# Designing a minibinder against a bacterial ACT domain

The target is a bacterial ACT domain-containing protein, possibly represented here by a single domain.

Target sequence: MVFVKWESLNIYNYNLIASLHNEKGALAEFLTYLVKLNIDINSIELGKESNTYIKYCEIGFESKESDIQMLKNKIDKKIKVIQLIRTDDAYKN

The site combines an exposed β-strand, target D40 to G47, with a neighbouring helix bearing A28, L31, T32 and V35. The binder has 94 residues.

Starting binder: NLSESERSAFFRLIILIIALLLSNGASERELREAQEFLEELAAEAGFEIRVIIDGNRITLEFGNSSDAREFIRELRENSDFEDIIFDLFSPESN

A model of the two together, with the target as the first chain:
Amino acid sequence: MVFVKWESLNIYNYNLIASLHNEKGALAEFLTYLVKLNIDINSIELGKESNTYIKYCEIGFESKESDIQMLKNKIDKKIKVIQLIRTDDAYKN
Amino acid sequence: NLSESERSAFFRLIILIIALLLSNGASERELREAQEFLEELAAEAGFEIRVIIDGNRITLEFGNSSDAREFIRELRENSDFEDIIFDLFSPESN
């Protein structure tokens, strides 16, 4: 009983790489959307690409394992997800 | 105690300094020194933020999700912040 509750509360680190729209405000809109999904963001990485605008962003976040498929499905409807992977070595908090 | 406008100006300053150093071809040593300075400023401002510079990339690591949410709110509410990022990362002529 308690063990099953602990399994459903396992929190892991994930890394999301998303393709941003090539326009001002796209980053802020996407990040705001992630906040509205109650994603616990712990890192934001931005890079200058060879073109004029931020093309990709890389987001580190924590999520319950039980939520991740639902979150991926919602994010995929909003923006082009390039990659979503678990980045910790199978944690425990 | 920093007001919301002072916190927003602090994030703007961090991004501006990092972008200027990257644009001007600062050495690895200068980038490391700027990174350490910015981390000290963030701690004094009460943010748990680590700033990492790696080539043409900047990473903000947040020690708690509350600081991340505040940064994102400031980014959304202050269009000047995104304009600074956009202008600094644009390949302007000359």

The binder's strand 2 pairs with the target strand, helix 3 covers the target helix, and helix 4 reaches the loops around target K24 and K48. All structures and effects here come from computation, with none measured by experiment. Each round makes substitutions in the incumbent, the best binder so far, and is judged against it.

## The paired strand and its neighbours

Round 1 makes F62H+R76M, and the modelled interface deteriorates sharply. Binder F62 hydrogen-bonds through its backbone to target N42 and lays its ring against N42 and I44, while R76 only grazes target A28 and T32. The variant has no reliable placement. A polar histidine may cover I44 poorly, though neither substitution is tested alone.

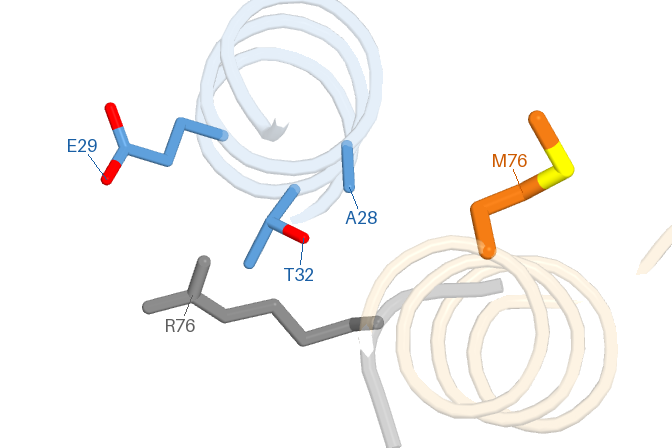
R76M, overlaid on the incumbent's pose near target A28, E29 and T32, with the old side chain gray, the new one orange and target residues blue. Dashes in these pictures mark polar contacts in a single prediction; the text goes by what most predictions agree on, which may be fewer bonds.

In round 2, E61A+I72V leaves the score about level. Position 61 hardly meets target N42 and S43 with either side chain. On helix 3, the shorter valine keeps isoleucine's hydrophobic contacts with target L31 and V35 and adds T32. The starting design remains the incumbent.

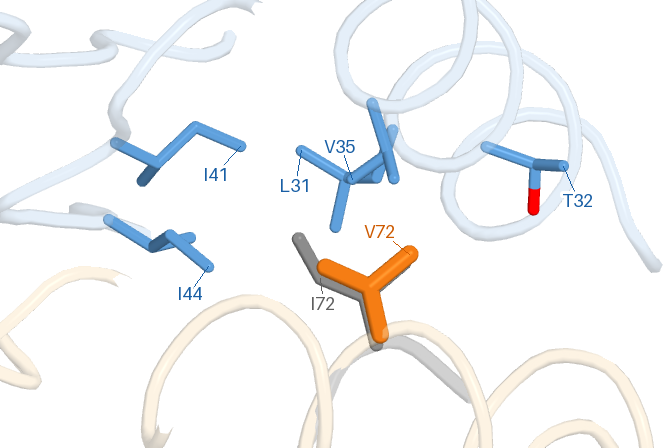
I72V beside target L31, T32 and V35.

Round 3, N24S+S65P, is expected neither to help nor to hurt. Binder position 24 has no consistent target contact, and proline rests against target D40 as serine did. Binder F89 picks up contacts with target K55, without a net benefit.

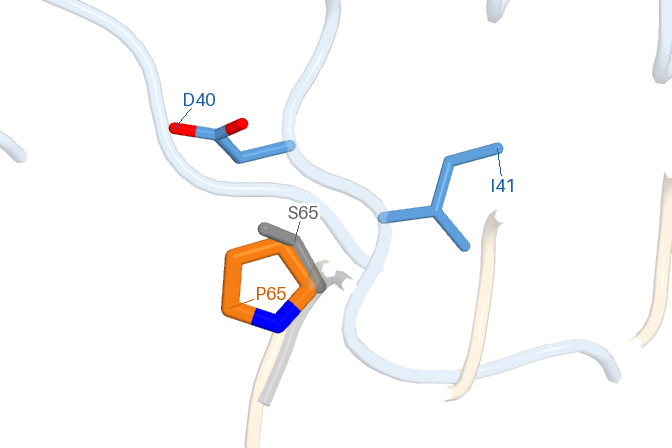
S65P beside target D40 and I41.

I58Y+L60H, in round 4, is predicted to diminish binding greatly. The original residues form backbone hydrogen bonds with target L46 and I44, but the variant cannot be placed with confidence. Bulkier, more polar rings may crowd this hydrophobic seam and disturb the strand pairing.

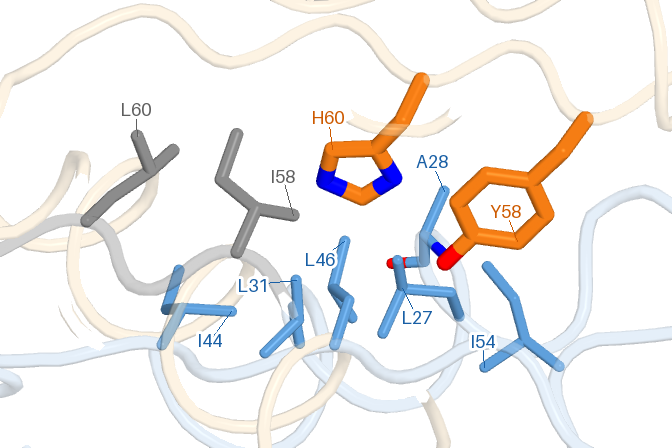
I58Y+L60H, overlaid on the incumbent's pose near target L27, I44 and L46.

Round 5 brings E61I+A68P, which is far inferior by the score. E61 is peripheral, whereas A68 sits within helix 3 against target I41. No dependable pose emerges. Proline lacks the amide hydrogen that a helix uses for hydrogen bonding, making it the likelier cause.

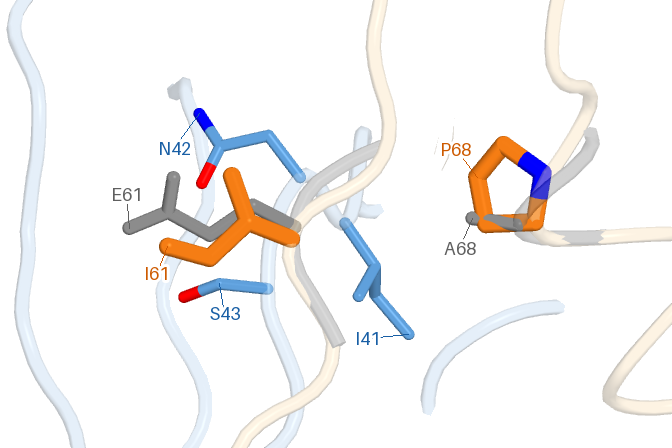
E61I+A68P near target I41, N42 and S43.

## Around target E45, L46 and V35

With I52R+I58A in round 6, the modelled interface improves. Binder position 52 stays out of steady contact, and A58 keeps the backbone bond to target L46. Binder L60 now packs against L46, while T59 loses target E45 and L75 loses target L27. A smaller residue at 58 may let the strands settle differently, although R52 could contribute indirectly. Both substitutions enter the incumbent.

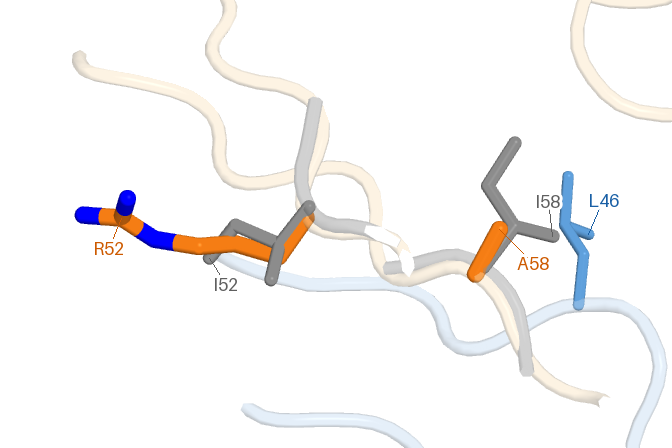
I52R+I58A, shown with target L46.

Round 7 tests I72Y+F86Y, which is expected to hurt badly. In the incumbent, I72 nestles among target L31, V35 and I44, and F86 lies against target E23 and K24. The variant's position is unresolved. Tyrosine may be too large for a spot that accepts isoleucine and valine, but the added hydroxyl at 86 could also matter.

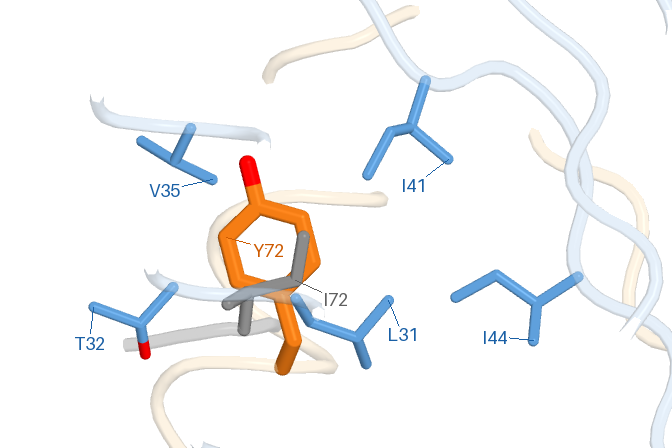
I72Y among target L31, V35 and I44.

The pair in round 8, R57Q+A68K, is predicted to diminish binding severely, and no trustworthy complex results. Neutral glutamine cannot reproduce R57's salt bridge with target E45. Lysine puts a long, charged chain where alanine met the hydrophobic target I41. Either could be responsible.

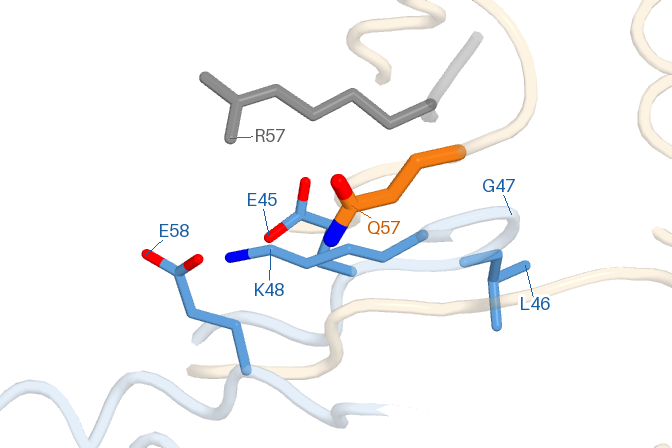
R57Q, overlaid on the incumbent's pose near target E45, G47 and E58.

Round 9, A58S+R76G, is inferior by the score. Serine keeps the backbone pairing and adds a hydrogen bond to the backbone of target L46. Glycine loses arginine's glancing contacts with target E29 and T32, and may loosen helix 3. An extra hydrogen bond does not guarantee a better design, and A58 and R76 stay.

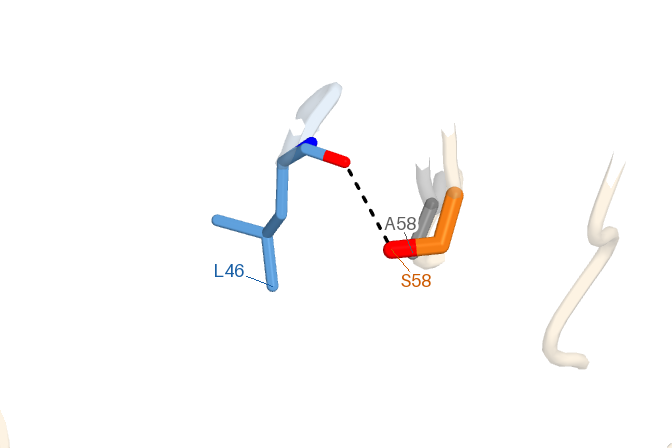
A58S beside target L46.

After R57K+L88E in round 10, predicted binding is essentially unchanged. Lysine, also positive, preserves the salt bridge to target E45, and position 88 makes no lasting contact. The pose shifts: binder R76 reaches target A28 and E82 bonds to the backbone of target A26, but D83 loses its salt bridge with target K24.

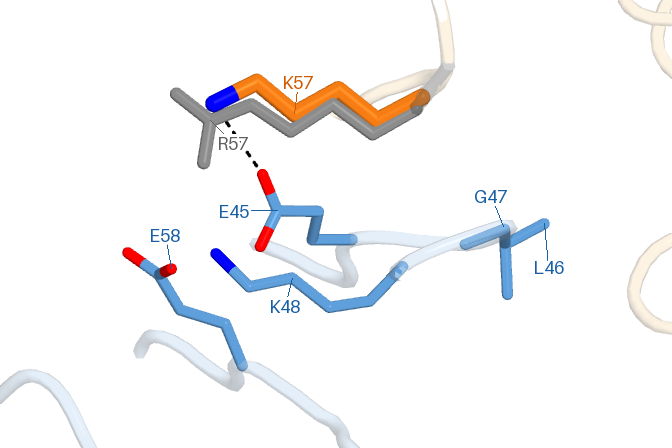
R57K near target E45, G47 and E58.

Round 11 introduces R57H+T59Y, and the modelled interface holds steady. Histidine replaces the salt bridge to target E45 with a hydrogen bond, while tyrosine packs against E45, which threonine only brushed. A salt bridge therefore seems dispensable here, at least alongside Y59, which shifts suspicion in round 8 toward A68K.

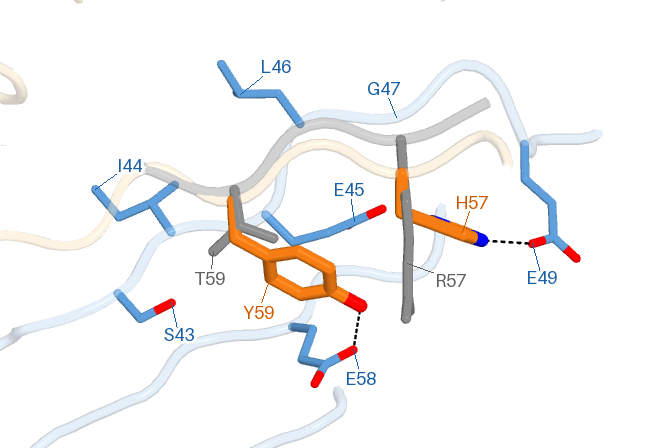
R57H+T59Y around target S43, I44 and E45.

R69N+S93T scores about even in round 12. Asparagine still lies against target V35 but gives up arginine's salt bridge with target D40, and position 93 has no steady partner. New contacts, binder R76 with target T32 and binder P91 with target S50, may compensate. The round 6 design remains the incumbent.

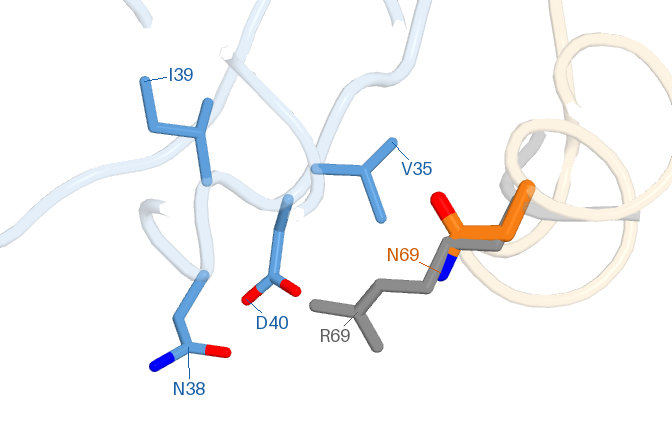
R69N near target V35 and D40.

## The hydrophobic seam and helix 4

Round 13 combines I72V+I85L and is predicted to boost binding. Valine holds target L31 and V35, exchanging I44 for T32. Isoleucine 85 packed against target L46, whereas leucine only skims L27 and L46, and binder L75 regains target L27. Since I72V gave no gain when paired with E61A, the benefit may depend on L85 or on the combination; the contacts do not settle it. Both are carried forward.

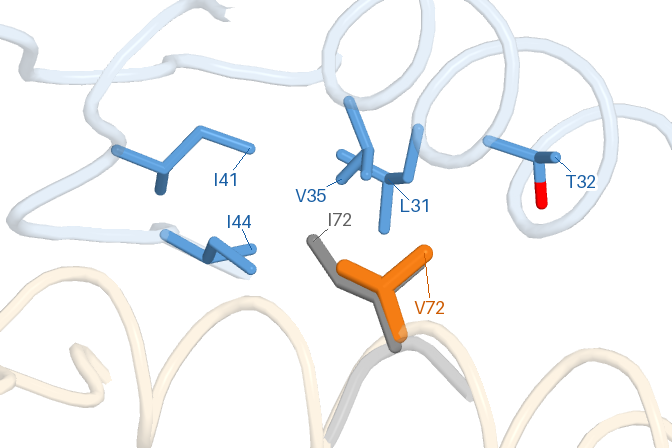
I72V near target L31, T32, V35 and I44.

In round 14, L60D+F89L makes the modelled interface deteriorate drastically, leaving no credible pose. Aspartate puts a charge in the paired strand opposite target I44, where burial is probably costly. Leucine removes the ring that covered target G47 and K55. Both polar replacements of L60 accompany large losses, though each has a partner substitution.

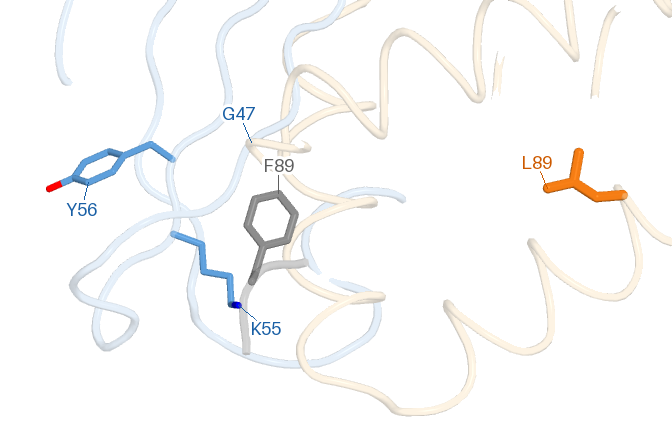
F89L, overlaid on the incumbent's pose near target G47, K55 and Y56.

Round 15 makes F62N+V72I, and the result is far inferior by the score, with no reliable binding arrangement. Position 72, facing target L31 and V35, merely returns to an isoleucine that earlier incumbents accommodated. The likelier cause is the loss of F62's ring over target N42 and I44, echoing round 1.

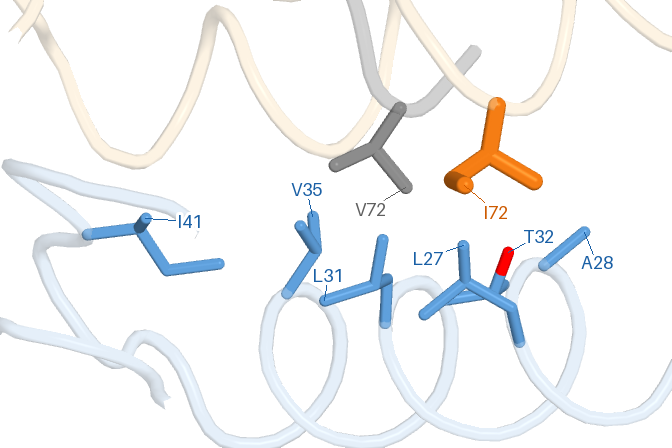
V72I, overlaid on the incumbent's pose near target L31, T32 and V35.

E82A+N94Q, in round 16, is expected to hurt. Binder E82 hydrogen-bonds to the backbone of target G25 and A28, at the start of the target helix, where a carboxylate suits the exposed amides. Alanine cannot do this and only grazes target L27 and A28. Binder D83's salt bridge with target K24 gives way to packing, L75 loses target L27, and F86 gains a backbone bond to target K55. Position 94 has no steady contact, so E82A probably explains the decline.

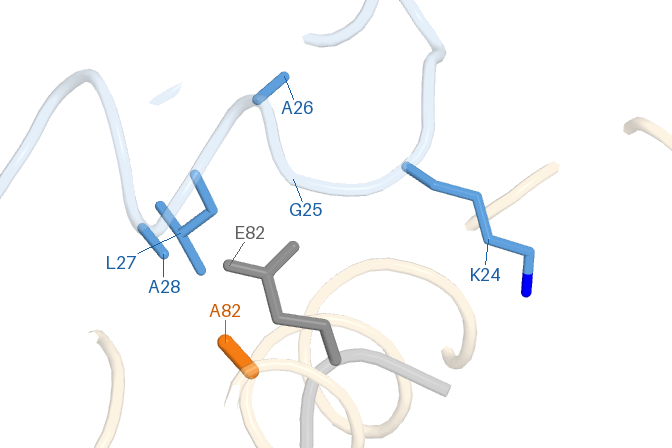
E82A near target K24, G25 and A28.

Round 17 applies R57K+L85Q, which is predicted to diminish binding steeply; the complex can no longer be modelled confidently. In the incumbent, R57 forms salt bridges with target E45 and E49, and L85 lies lightly against target L27 and L46. Lysine was tolerated in round 10, so suspicion falls on the polar glutamine, which may disrupt this hydrophobic patch or the binder's own core.

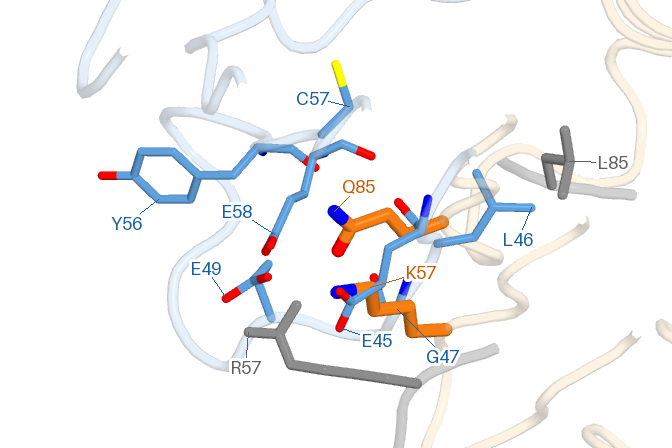
R57K+L85Q, overlaid on the incumbent's pose near target E45, L46 and E49.

## What the site asks of a binder

The best design is the round 13 incumbent, carrying I52R+I58A+I72V+I85L. It is superior to the start by the score, and its interface is predicted with confidence.

Final binder: NLSESERSAFFRLIILIIALLLSNGASERELREAQEFLEELAAEAGFEIRVRIDGNRATLEFGNSSDAREFVRELRENSDFEDILFDLFSPESN

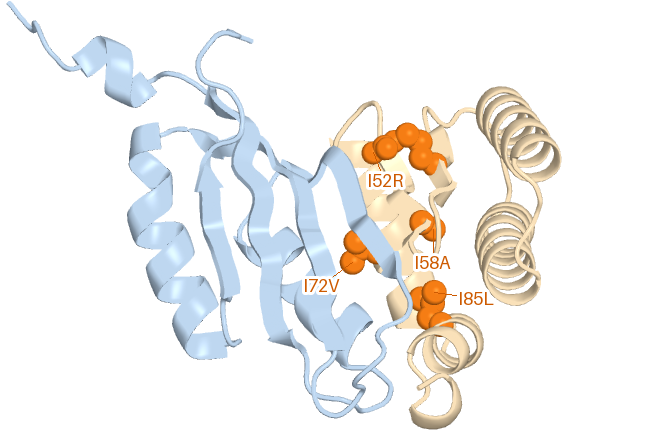
The final complex, with the target pale blue, the binder pale orange and side chains that differ from the start as orange spheres.

The predictions favor a strand whose positions 56, 58, 60 and 62 pair with the backbone of target K48, L46, I44 and N42. Its side chains do best as a small alanine at 58, leucine at 60 and phenylalanine at 62. Helix 3 is best served by alanine at 68 against target I41 and valine or isoleucine at 72 against target L31 and V35, with F71 and L75 extending the hydrophobic cover. Position 85 appears to prefer an aliphatic residue.

Around this core, the predictions favor glutamate at 82 for the start of the target helix, and the best design keeps F89 over target G47 and K55. Position 57 accepts arginine, lysine or, alongside Y59, histidine opposite target E45, while the salt bridge from 69 to target D40 seems optional.

The substitutions to avoid, as inferred from paired changes, are polar or charged residues at 60, 62 and 85, large rings at 58 and 72, and proline or lysine at 68.